# Tuning an antibody against a YbhB/YbcL family protein

Let us begin with the surface our antibody covers. The target is a bacterial Raf kinase inhibitor-like protein of the YbhB/YbcL family, and the patch is largely loops, offering prolines, tryptophans and exposed backbone, with charged residues on neighboring strands and a helix. Every structure and binding outcome here is a computational estimate, and none has been measured.

Our target: MTISSPAFQHNQSIPPKYTCDGANINPPLTISDVPEDGKSLVLIHDDPDAPVGLWIHWLLWNIDPKTTEIPENSIPKGAVEGTTSWKRTGYGGPCPPDGQHRYFFKLYTLDTKLDLPASTEKDELETAMKDSILAKAELIGLYKRR

Our starting antibody Fv: VH: QVQLQESGPGLVKPSETLSLTCTVSGFSVSKDYWHWVRQAPGKGLEWLGVILDDGITFYNTPFTSRLTISVDTSKNQFSLKLSSVTAADTAVYYCARVDDDIQYHWGQGTLVTVSS VL: EIVLTQSPDFQSVTPKEKVTITCRASQSVGFILHWYQQKPDQSPKLLIKHADELQSGIPSRFSGSGSGTDFTLTINSLEAEDAATYYCQQSYQRPLTFGQGTKLEIK

The two are predicted to dock like this:
């Protein structure tokens, strides 16, 4: 299973369009080679380099396992957006206070769907996923404020 | 050069509210992240919480019901209020800016004693 | 919450000796673990960031290693000025937590 973006390469800079310095919308994402027995996908977009602890930028679950593309500024049909570290739902782009941070797009294939409300945060989501993960993949983008 | 200085009463009675102010010089309080950390006499460091540049706060779990961190941009200050204090809250209280390099820019620290 | 447990709590050390301090996390923090030195009546000072990144102005006798749950701070040839309390700290997950501290004294 892989996750990539037509907008930037793994370990390369995220265009400002997808950050707080631009339109602040999710980048386009490409997903391939999802396990055939997968029932749903989870996407976690986070920043482990934040000085105040791991910063959750986007949470999605119940993504259709046949999904191959997530267009920019969109969510897949049927997916639920969870509550980020900003205490609201939806994508928040890279916005490091200083320096260059690594921004992870972590993709998981689950053997089940999840029954969780949009108020769910990262810890509760991960607890619900714990014994259901079939595969993992990640895409890393870099960003430094202009 | 960024400088932080704590101010407030050094003695607080049990059950009252501990209130401290951190005055920031050489940097805008409306940017970056502003922490409170304490150290009880002879003990280790305990993180209390943080306020971010957009007003979002995170508090350490034992303090979520008693702790308020706030910012006053007009005075370039941020503050701590800890309600219902006991002797266990006696400590040196530090304000700090933590930058992206994980560097703490500490205040001098101020001792607050909770005693009748 | 991630608990950091340091060992030893206290050590009395002869100058020029090698000192090793360990920090164990109750769950993985990757490499997002930092080391601080605190001298009496002073605020803490960052020595090592992200497990092994020596900070500018810190003597090269200090080094850090480890990842996941097990981390080590090493002072390769102790000097008298290194008498202090040392703390590990994780910033991987809120709440931010410190180890209980390791006090080094010079014999």
């Amino acid at each position: 299973m892989t996750i990539s973006s037509p907008a930037f390469q793994h370990n390369q800079s995220i265009p400002p369009k997808y950050t707080c310095d631009g339109a602040n919308i999710n980048p386009p994402l490409t997903i391939s080679d999802v396990p055939e027995d997968g029932k749903s996908l989870v996407l976690i977009h986070d920043d482990p380099d934040a000085p105040v602890g791991l910063w959750i930028h986007w949470l999605l679950w119940n993504i259709d396992p046949k999904t191959t593309e997530i267009p920019e500024n969109s969510i897949p049909k049927g997916a639920v957006e969870g509550t980020t570290s900003w205490k609201r739902t939806g994508y928040g782009g890279p916005c490091p206070p200083d320096g260059q941070h690594r921004y992870f797009f972590k993709l998981y294939t689950l053997d089940t769907k999840l029954d969780l409300p949009a108020s769910t945060e990262k810890d509760e989501l991960e607890t619900a996923m714990k014994d259901s993960i079939l595969a993992k993949a990640e895409l890393i983008g870099l960003y430094k404020r202009r | 050069q960024v400088q932080l200085q704590e101010s407030g009463p050094g003695l607080v009675k049990p059950s009252e509210t501990l209130s401290l102010t951190c005055t920031v010089s050489g940097f805008s309080v409306s940017k970056d992240y502003w922490h409170w950390v304490r150290q009880a006499p002879g003990k280790g460091l305990e993180w209390l919480g943080v306020i971010l540049d957009d007003g979002i706060t995170f508090y350490n779990t034992p303090f979520t019901s008693r702790l308020t961190i706030s910012v006053d941009t007009s005075k370039n200050q941020f503050s701590l209020k800890l309600s219902s204090v006991t002797a266990a809250d006696t400590a040196v209280y530090y304000c700090a800016r933590v930058d992206d390099d994980i560097q703490y820019h500490w205040g001098q620290g101020t001792l607050v004693t909770v005693s009748s | 919450e991630i608990v950091l447990t340091q060992s030893p709590d206290f050590q009395s050390v002869t100058p020029k000796e090698k000192v090793t301090i360990t920090c164990r996390a109750s769950q993985s923090v990757g490499f997002i673990l930092h080391w601080y030195q605190q001298k009496p009546d002073q605020s803490p000072k960052l020595l090592i960031k992200h497990a092994d990144e020596l900070q500018s102005g810190i003597p090269s006798r200090f080094s850090g290693s480890g990842s996941g749950t097990d981390f080590t701070l090493t002072i390769n040839s102790l000097e008298a000025e290194d008498a202090a309390t040392y703390y590990c700290q994780q910033s991987y997950q809120r709440p931010l937590t410190f180890g209980q501290g390791t006090k080094l004294e010079i014999k």

H: and L: mark the antibody's heavy and light chains, while residues without a prefix belong to the target. Numbering is sequential along each chain.

At the outset, H:Tyr33 rests on Pro51, Val52 and Pro97, while L:Arg94 hydrogen-bonds to the backbone of Val52, Gly53 and Leu54. This design is our first running best.

## Round 1

Bearing the substitutions H:histidine 35 to threonine and L:tyrosine 92 to valine, the antibody is predicted to bind less strongly. The histidine only grazes Val52, and the tyrosine bonds to Leu54, backbone to backbone. The variant cannot be placed reliably on the target, so we have no new contacts to explain the loss.

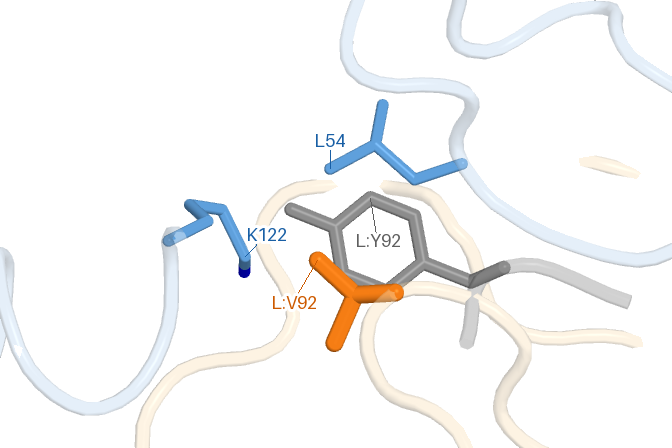
L:tyrosine 92 to valine near Leu54 and Lys122, with the old side chain gray, the new one orange and target residues blue. These views use one predicted model apiece and draw its polar contacts as dashes; the text follows the consensus of the predictions, so the two can differ.

## Round 2

It seems that H:phenylalanine 58 to tyrosine with H:aspartate 100 to asparagine is unfavorable to predicted binding. In the running best, the phenylalanine lies against Trp55, and the aspartate touches Pro97 and Asp98 while hydrogen-bonding to His101. Adding a hydroxyl or removing a charge could disturb these contacts, but the variant's position is uncertain.

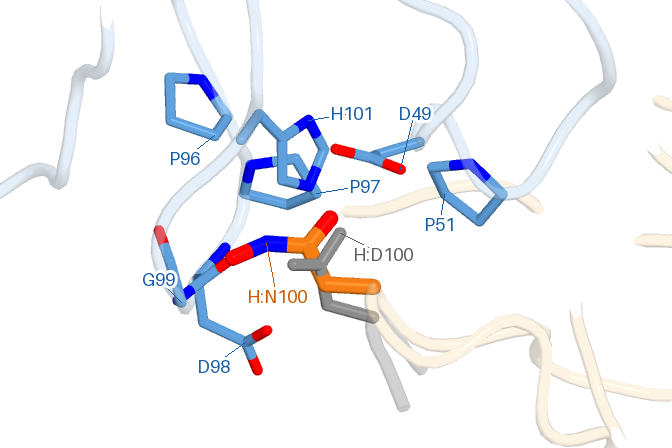
H:aspartate 100 to asparagine beside Pro97, Asp98 and His101.

## Round 3

The variant with L:phenylalanine 31 to tryptophan and L:leucine 96 to isoleucine is expected to be less able to bind. The phenylalanine leans on Arg102, and the leucine skims Pro51, Val52 and Gly53. Both substitutions keep hydrophobic character, so shape may be the issue, though no dependable model of the complex emerges.

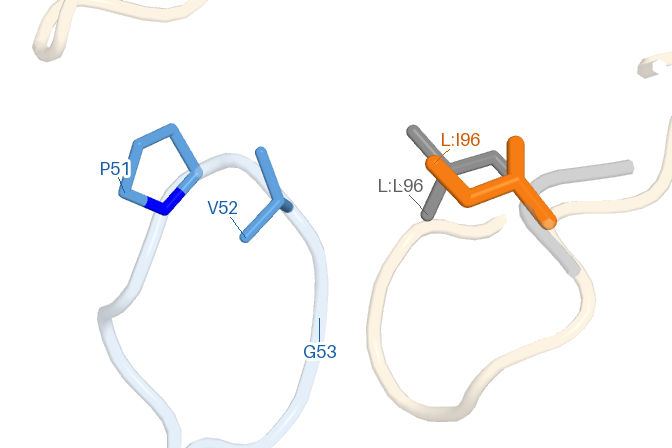
L:leucine 96 to isoleucine near Pro51, Val52 and Gly53.

## Round 4

Here is the call for H:phenylalanine 58 to histidine with H:aspartate 100 to histidine: predicted binding is down. Trp55 would get a more polar partner, and His101 a bulkier one without the negative charge. Either could hurt, but we lack a trustworthy placement to check.

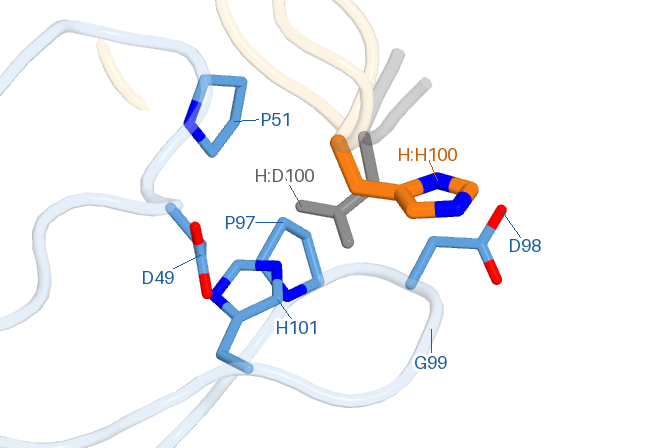
H:aspartate 100 to histidine beside Pro97, Asp98 and His101.

## Round 5

Now H:phenylalanine 58 to tyrosine alone: computed binding deteriorates versus the running best. This isolates half of round 2, and one added hydroxyl is enough to do harm. The new contacts are unresolved, but we may infer that the space beside Trp55 prefers a nonpolar ring.

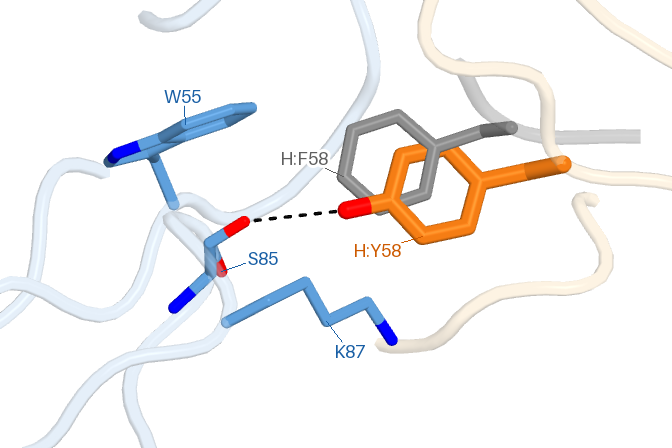
H:phenylalanine 58 to tyrosine near Trp55, Ser85 and Lys87.

## Round 6

Bearing H:aspartate 100 to arginine and L:arginine 94 to methionine, the antibody is predicted to bind more weakly. The first reverses the charge beside His101. The second removes a side chain that donates hydrogen bonds to the loop backbone and Ser85, which methionine cannot do. With no reliable bound structure, both remain suspects.

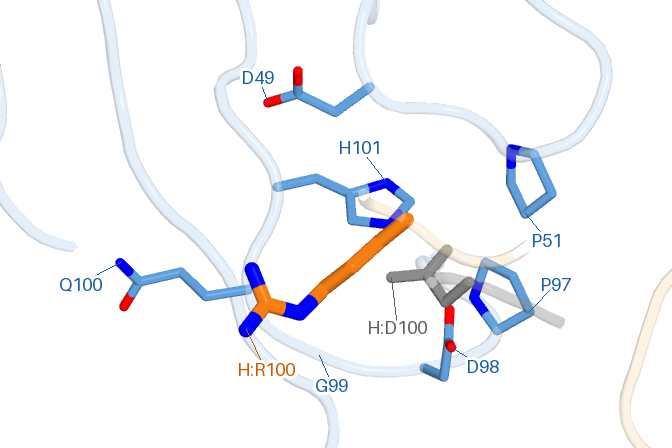
H:aspartate 100 to arginine beside Pro97, Asp98 and His101.

## Round 7

It seems that H:tyrosine 33 to histidine with H:aspartate 100 to asparagine works against modelled binding. A smaller ring might cover Pro51, Val52 and Pro97 less well, and a neutral amide might hold His101 less firmly. The variant's placement is too uncertain to tell, and the starting design remains our running best.

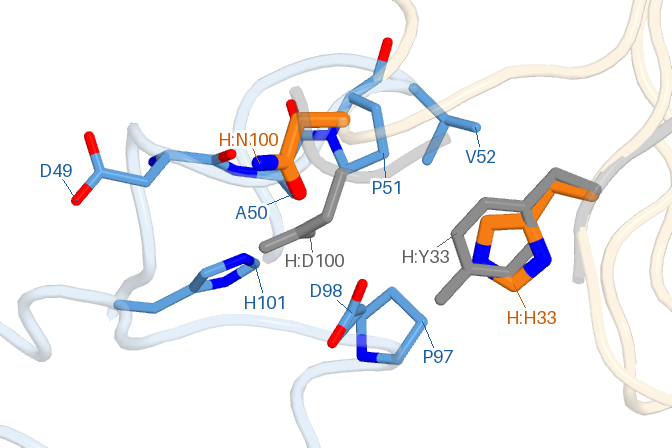
H:tyrosine 33 to histidine and H:aspartate 100 to asparagine, overlaid on the earlier design's pose near Pro51, Pro97 and His101.

## Round 8

The variant with H:isoleucine 56 to methionine and L:glycine 30 to glutamate is expected to be better able to bind, and we carry both forward. Where glycine has no steady contact, glutamate forms a salt bridge with Lys106, despite the like charge of Glu126 nearby. Methionine only brushes Trp55, Ser85 and Trp86, whereas isoleucine sits against Trp86.

Elsewhere, H:Leu52 gains contact with Val52, L:Phe31 and L:Ile32 settle onto Pro48, and L:Tyr92 loses its backbone bond to Leu54. The salt bridge is a tempting explanation, but neither substitution is tested alone.

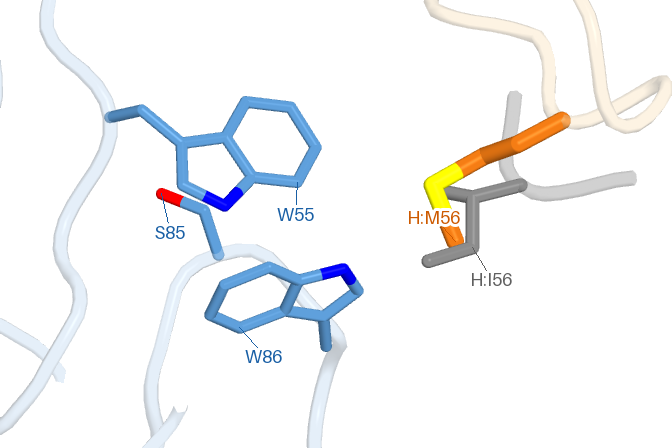
H:isoleucine 56 to methionine near Trp55, Ser85 and Trp86.

## Round 9

Here is the call for L:glutamine 93 to serine: predicted binding is sharply up, giving a new running best. Glutamine merely rests against Asp123, while serine hydrogen-bonds to it. Next door, L:Tyr92 gains packing against Glu126 and exchanges its hydrogen bond to Lys122 for one involving backbone.

H:Val50 loses contact with Val52, and H:Asp100 loses a bond to the Asp98 backbone. Presumably the shorter side chain seats this light-chain loop against the helix well enough to outweigh those costs.

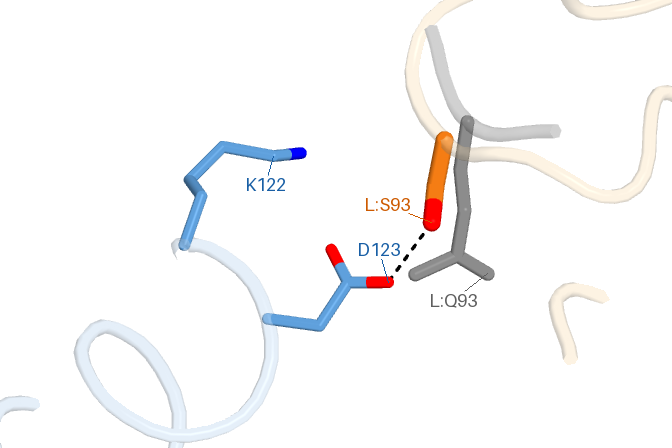
L:glutamine 93 to serine beside Lys122 and Asp123.

## Round 10

Now L:serine 91 to threonine with L:tyrosine 92 to phenylalanine: computed binding deteriorates greatly versus the running best. Threonine keeps serine's backbone bond to Leu54. Phenylalanine still touches Leu54 but loses tyrosine's packing and hydrogen bond with Glu126, along with the backbone bond to Lys122. H:Asp32 also comes near the like-charged Asp98. A loosened hold on the helix is plausible, although threonine may contribute.

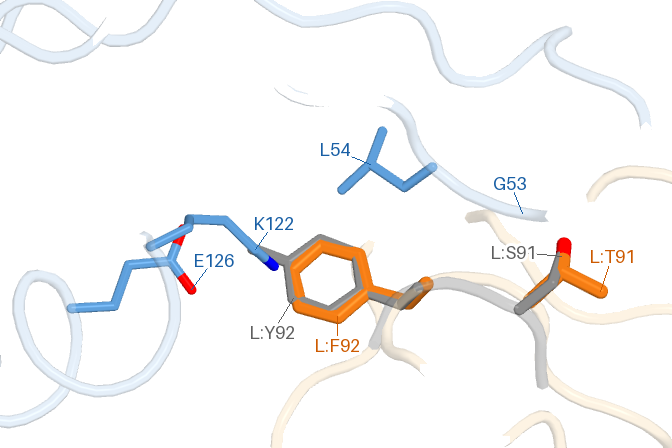
L:serine 91 to threonine and L:tyrosine 92 to phenylalanine near Leu54, Lys122 and Glu126.

## Round 11

Bearing L:serine 91 to arginine and L:tyrosine 92 to phenylalanine, the antibody is predicted to bind less strongly. Arginine keeps the Leu54 bond and adds one to the Pro51 backbone. Phenylalanine again lacks the hydrogen bond to Glu126, and H:Asp100 lets go of His101. This time the Glu126 packing and Lys122 bond survive, which may explain the milder loss.

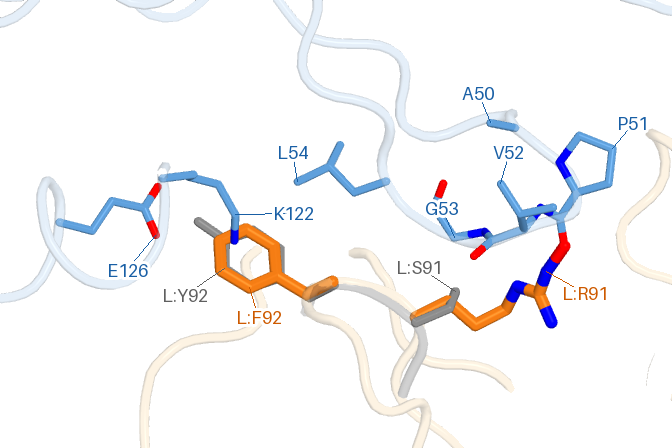
L:serine 91 to arginine and L:tyrosine 92 to phenylalanine near Pro51, Leu54 and Glu126.

## Round 12

It seems that L:isoleucine 32 to threonine, placed in the running best, is highly unfavorable to predicted binding. Isoleucine spans Pro48 and Leu54, while the smaller, more polar threonine reaches only Pro48. H:His35 and H:Val50 gain contact with Val52 without rescuing the design, which suggests that hydrophobic cover for Leu54 matters considerably.

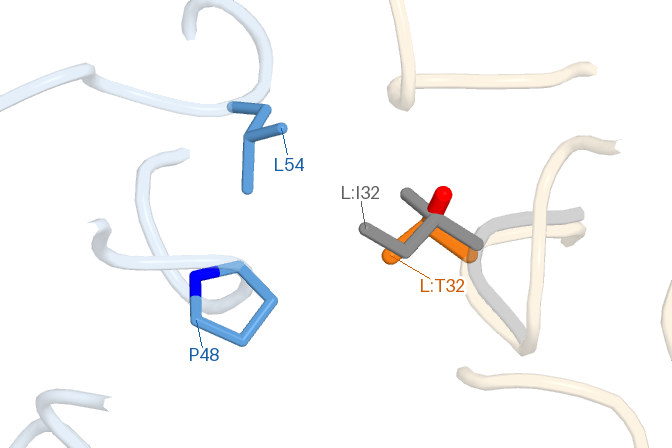
L:isoleucine 32 to threonine beside Pro48 and Leu54.

## Round 13

The H:valine 98 to leucine variant is expected to be less able to bind. Both side chains sit against Pro51, so the contacts do not explain the difference. Perhaps the longer leucine fits this space less comfortably.

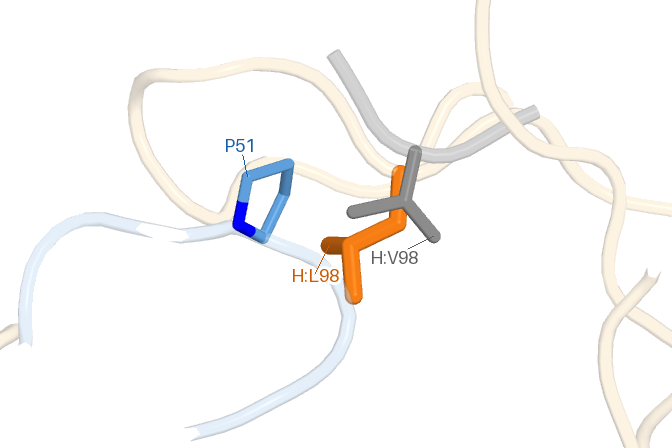
H:valine 98 to leucine beside Pro51.

## Round 14

Here is the call for L:serine 91 to glycine: predicted binding is up, and glycine joins the running best. The bond to Leu54 persists, since it needs only backbone. H:His35 and L:Leu96 now press against Val52, and L:Arg94 picks up a bond to the Gly53 backbone. Removing the side chain may let the target loop nestle closer, consistent with the larger residues tried here, though those came with a second substitution.

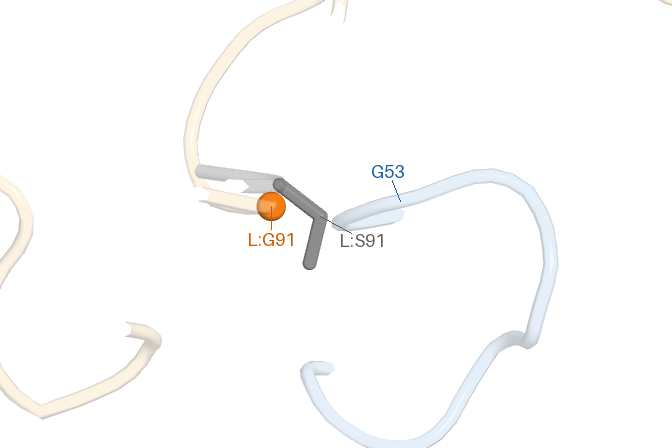
L:serine 91 to glycine beside Gly53.

## Round 15

Now H:tyrosine 33 to tryptophan with L:tyrosine 92 to phenylalanine: computed binding falls far below the running best. Tryptophan covers the same Pro51, Val52 and Pro97. Phenylalanine retains its packing but loses the bonds to Lys122 and Glu126. Every variant lacking this tyrosine fares worse, which points toward its hydroxyl without isolating it.

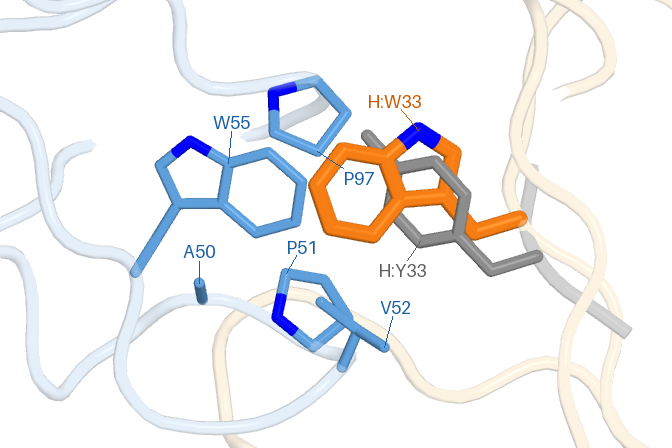
H:tyrosine 33 to tryptophan near Pro51, Val52 and Pro97.

## Round 16

Bearing H:phenylalanine 58 to glutamate and L:arginine 94 to serine, the antibody is predicted to bind more weakly. Both positions lose their contact with Trp55, and arginine's hydrogen bonds to the loop backbone and Ser85 disappear. Glutamate scarcely reaches Lys87, serine only grazes Asp123, and L:Leu96 slips off Val52. A new bond from L:Ser93 to Lys122 apparently cannot compensate.

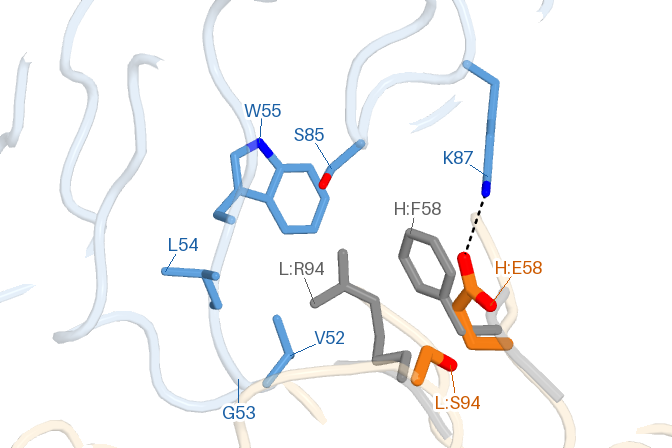
H:phenylalanine 58 to glutamate and L:arginine 94 to serine near Val52, Trp55, Ser85 and Lys87.

## What this target wants

The overall best is the design from round 14, predicted to bind far better than the start. It carries H:Met56, L:Glu30, L:Gly91 and L:Ser93.

Its sequence: VH: QVQLQESGPGLVKPSETLSLTCTVSGFSVSKDYWHWVRQAPGKGLEWLGVILDDGMTFYNTPFTSRLTISVDTSKNQFSLKLSSVTAADTAVYYCARVDDDIQYHWGQGTLVTVSS VL: EIVLTQSPDFQSVTPKEKVTITCRASQSVEFILHWYQQKPDQSPKLLIKHADELQSGIPSRFSGSGSGTDFTLTINSLEAEDAATYYCQQGYSRPLTFGQGTKLEIK

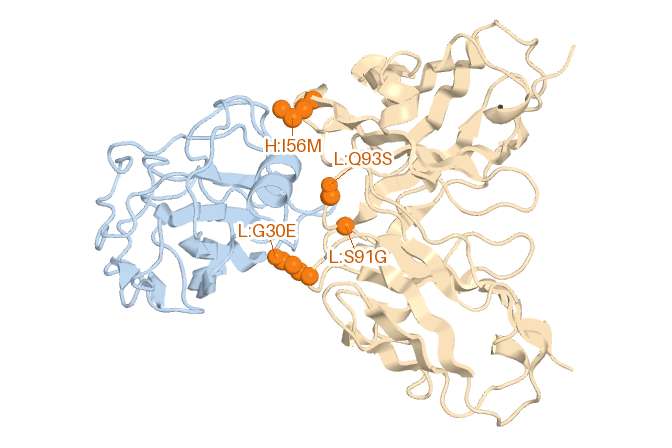
The whole final complex, with the target pale blue, the antibody pale orange and side chains that differ from the start as orange spheres.

The predictions favor a close fit around the target loop from Pro48 to Trp55. That means hydrophobic L:Ile32 across Pro48 and Leu54, compact H:Val98 and aromatic H:Tyr33 on Pro51, and nonpolar H:Phe58 against Trp55. The loop's backbone takes hydrogen bonds from tiny L:Gly91 and the long side chain of L:Arg94.

Around that core, they favor polar partners: short L:Ser93 for Asp123, L:Tyr92 for Glu126, and H:Asp100 for His101. Acidic L:Glu30 pairs with Lys106 and Lys136 in the final model, although its benefit is never separated from that of H:Met56, which lies on Trp86.

They most clearly discourage threonine at L:32, leucine at H:98 and tyrosine at H:58. On the weaker evidence of paired substitutions, they also argue against replacing L:Tyr92, L:Arg94, H:Tyr33 or H:Asp100.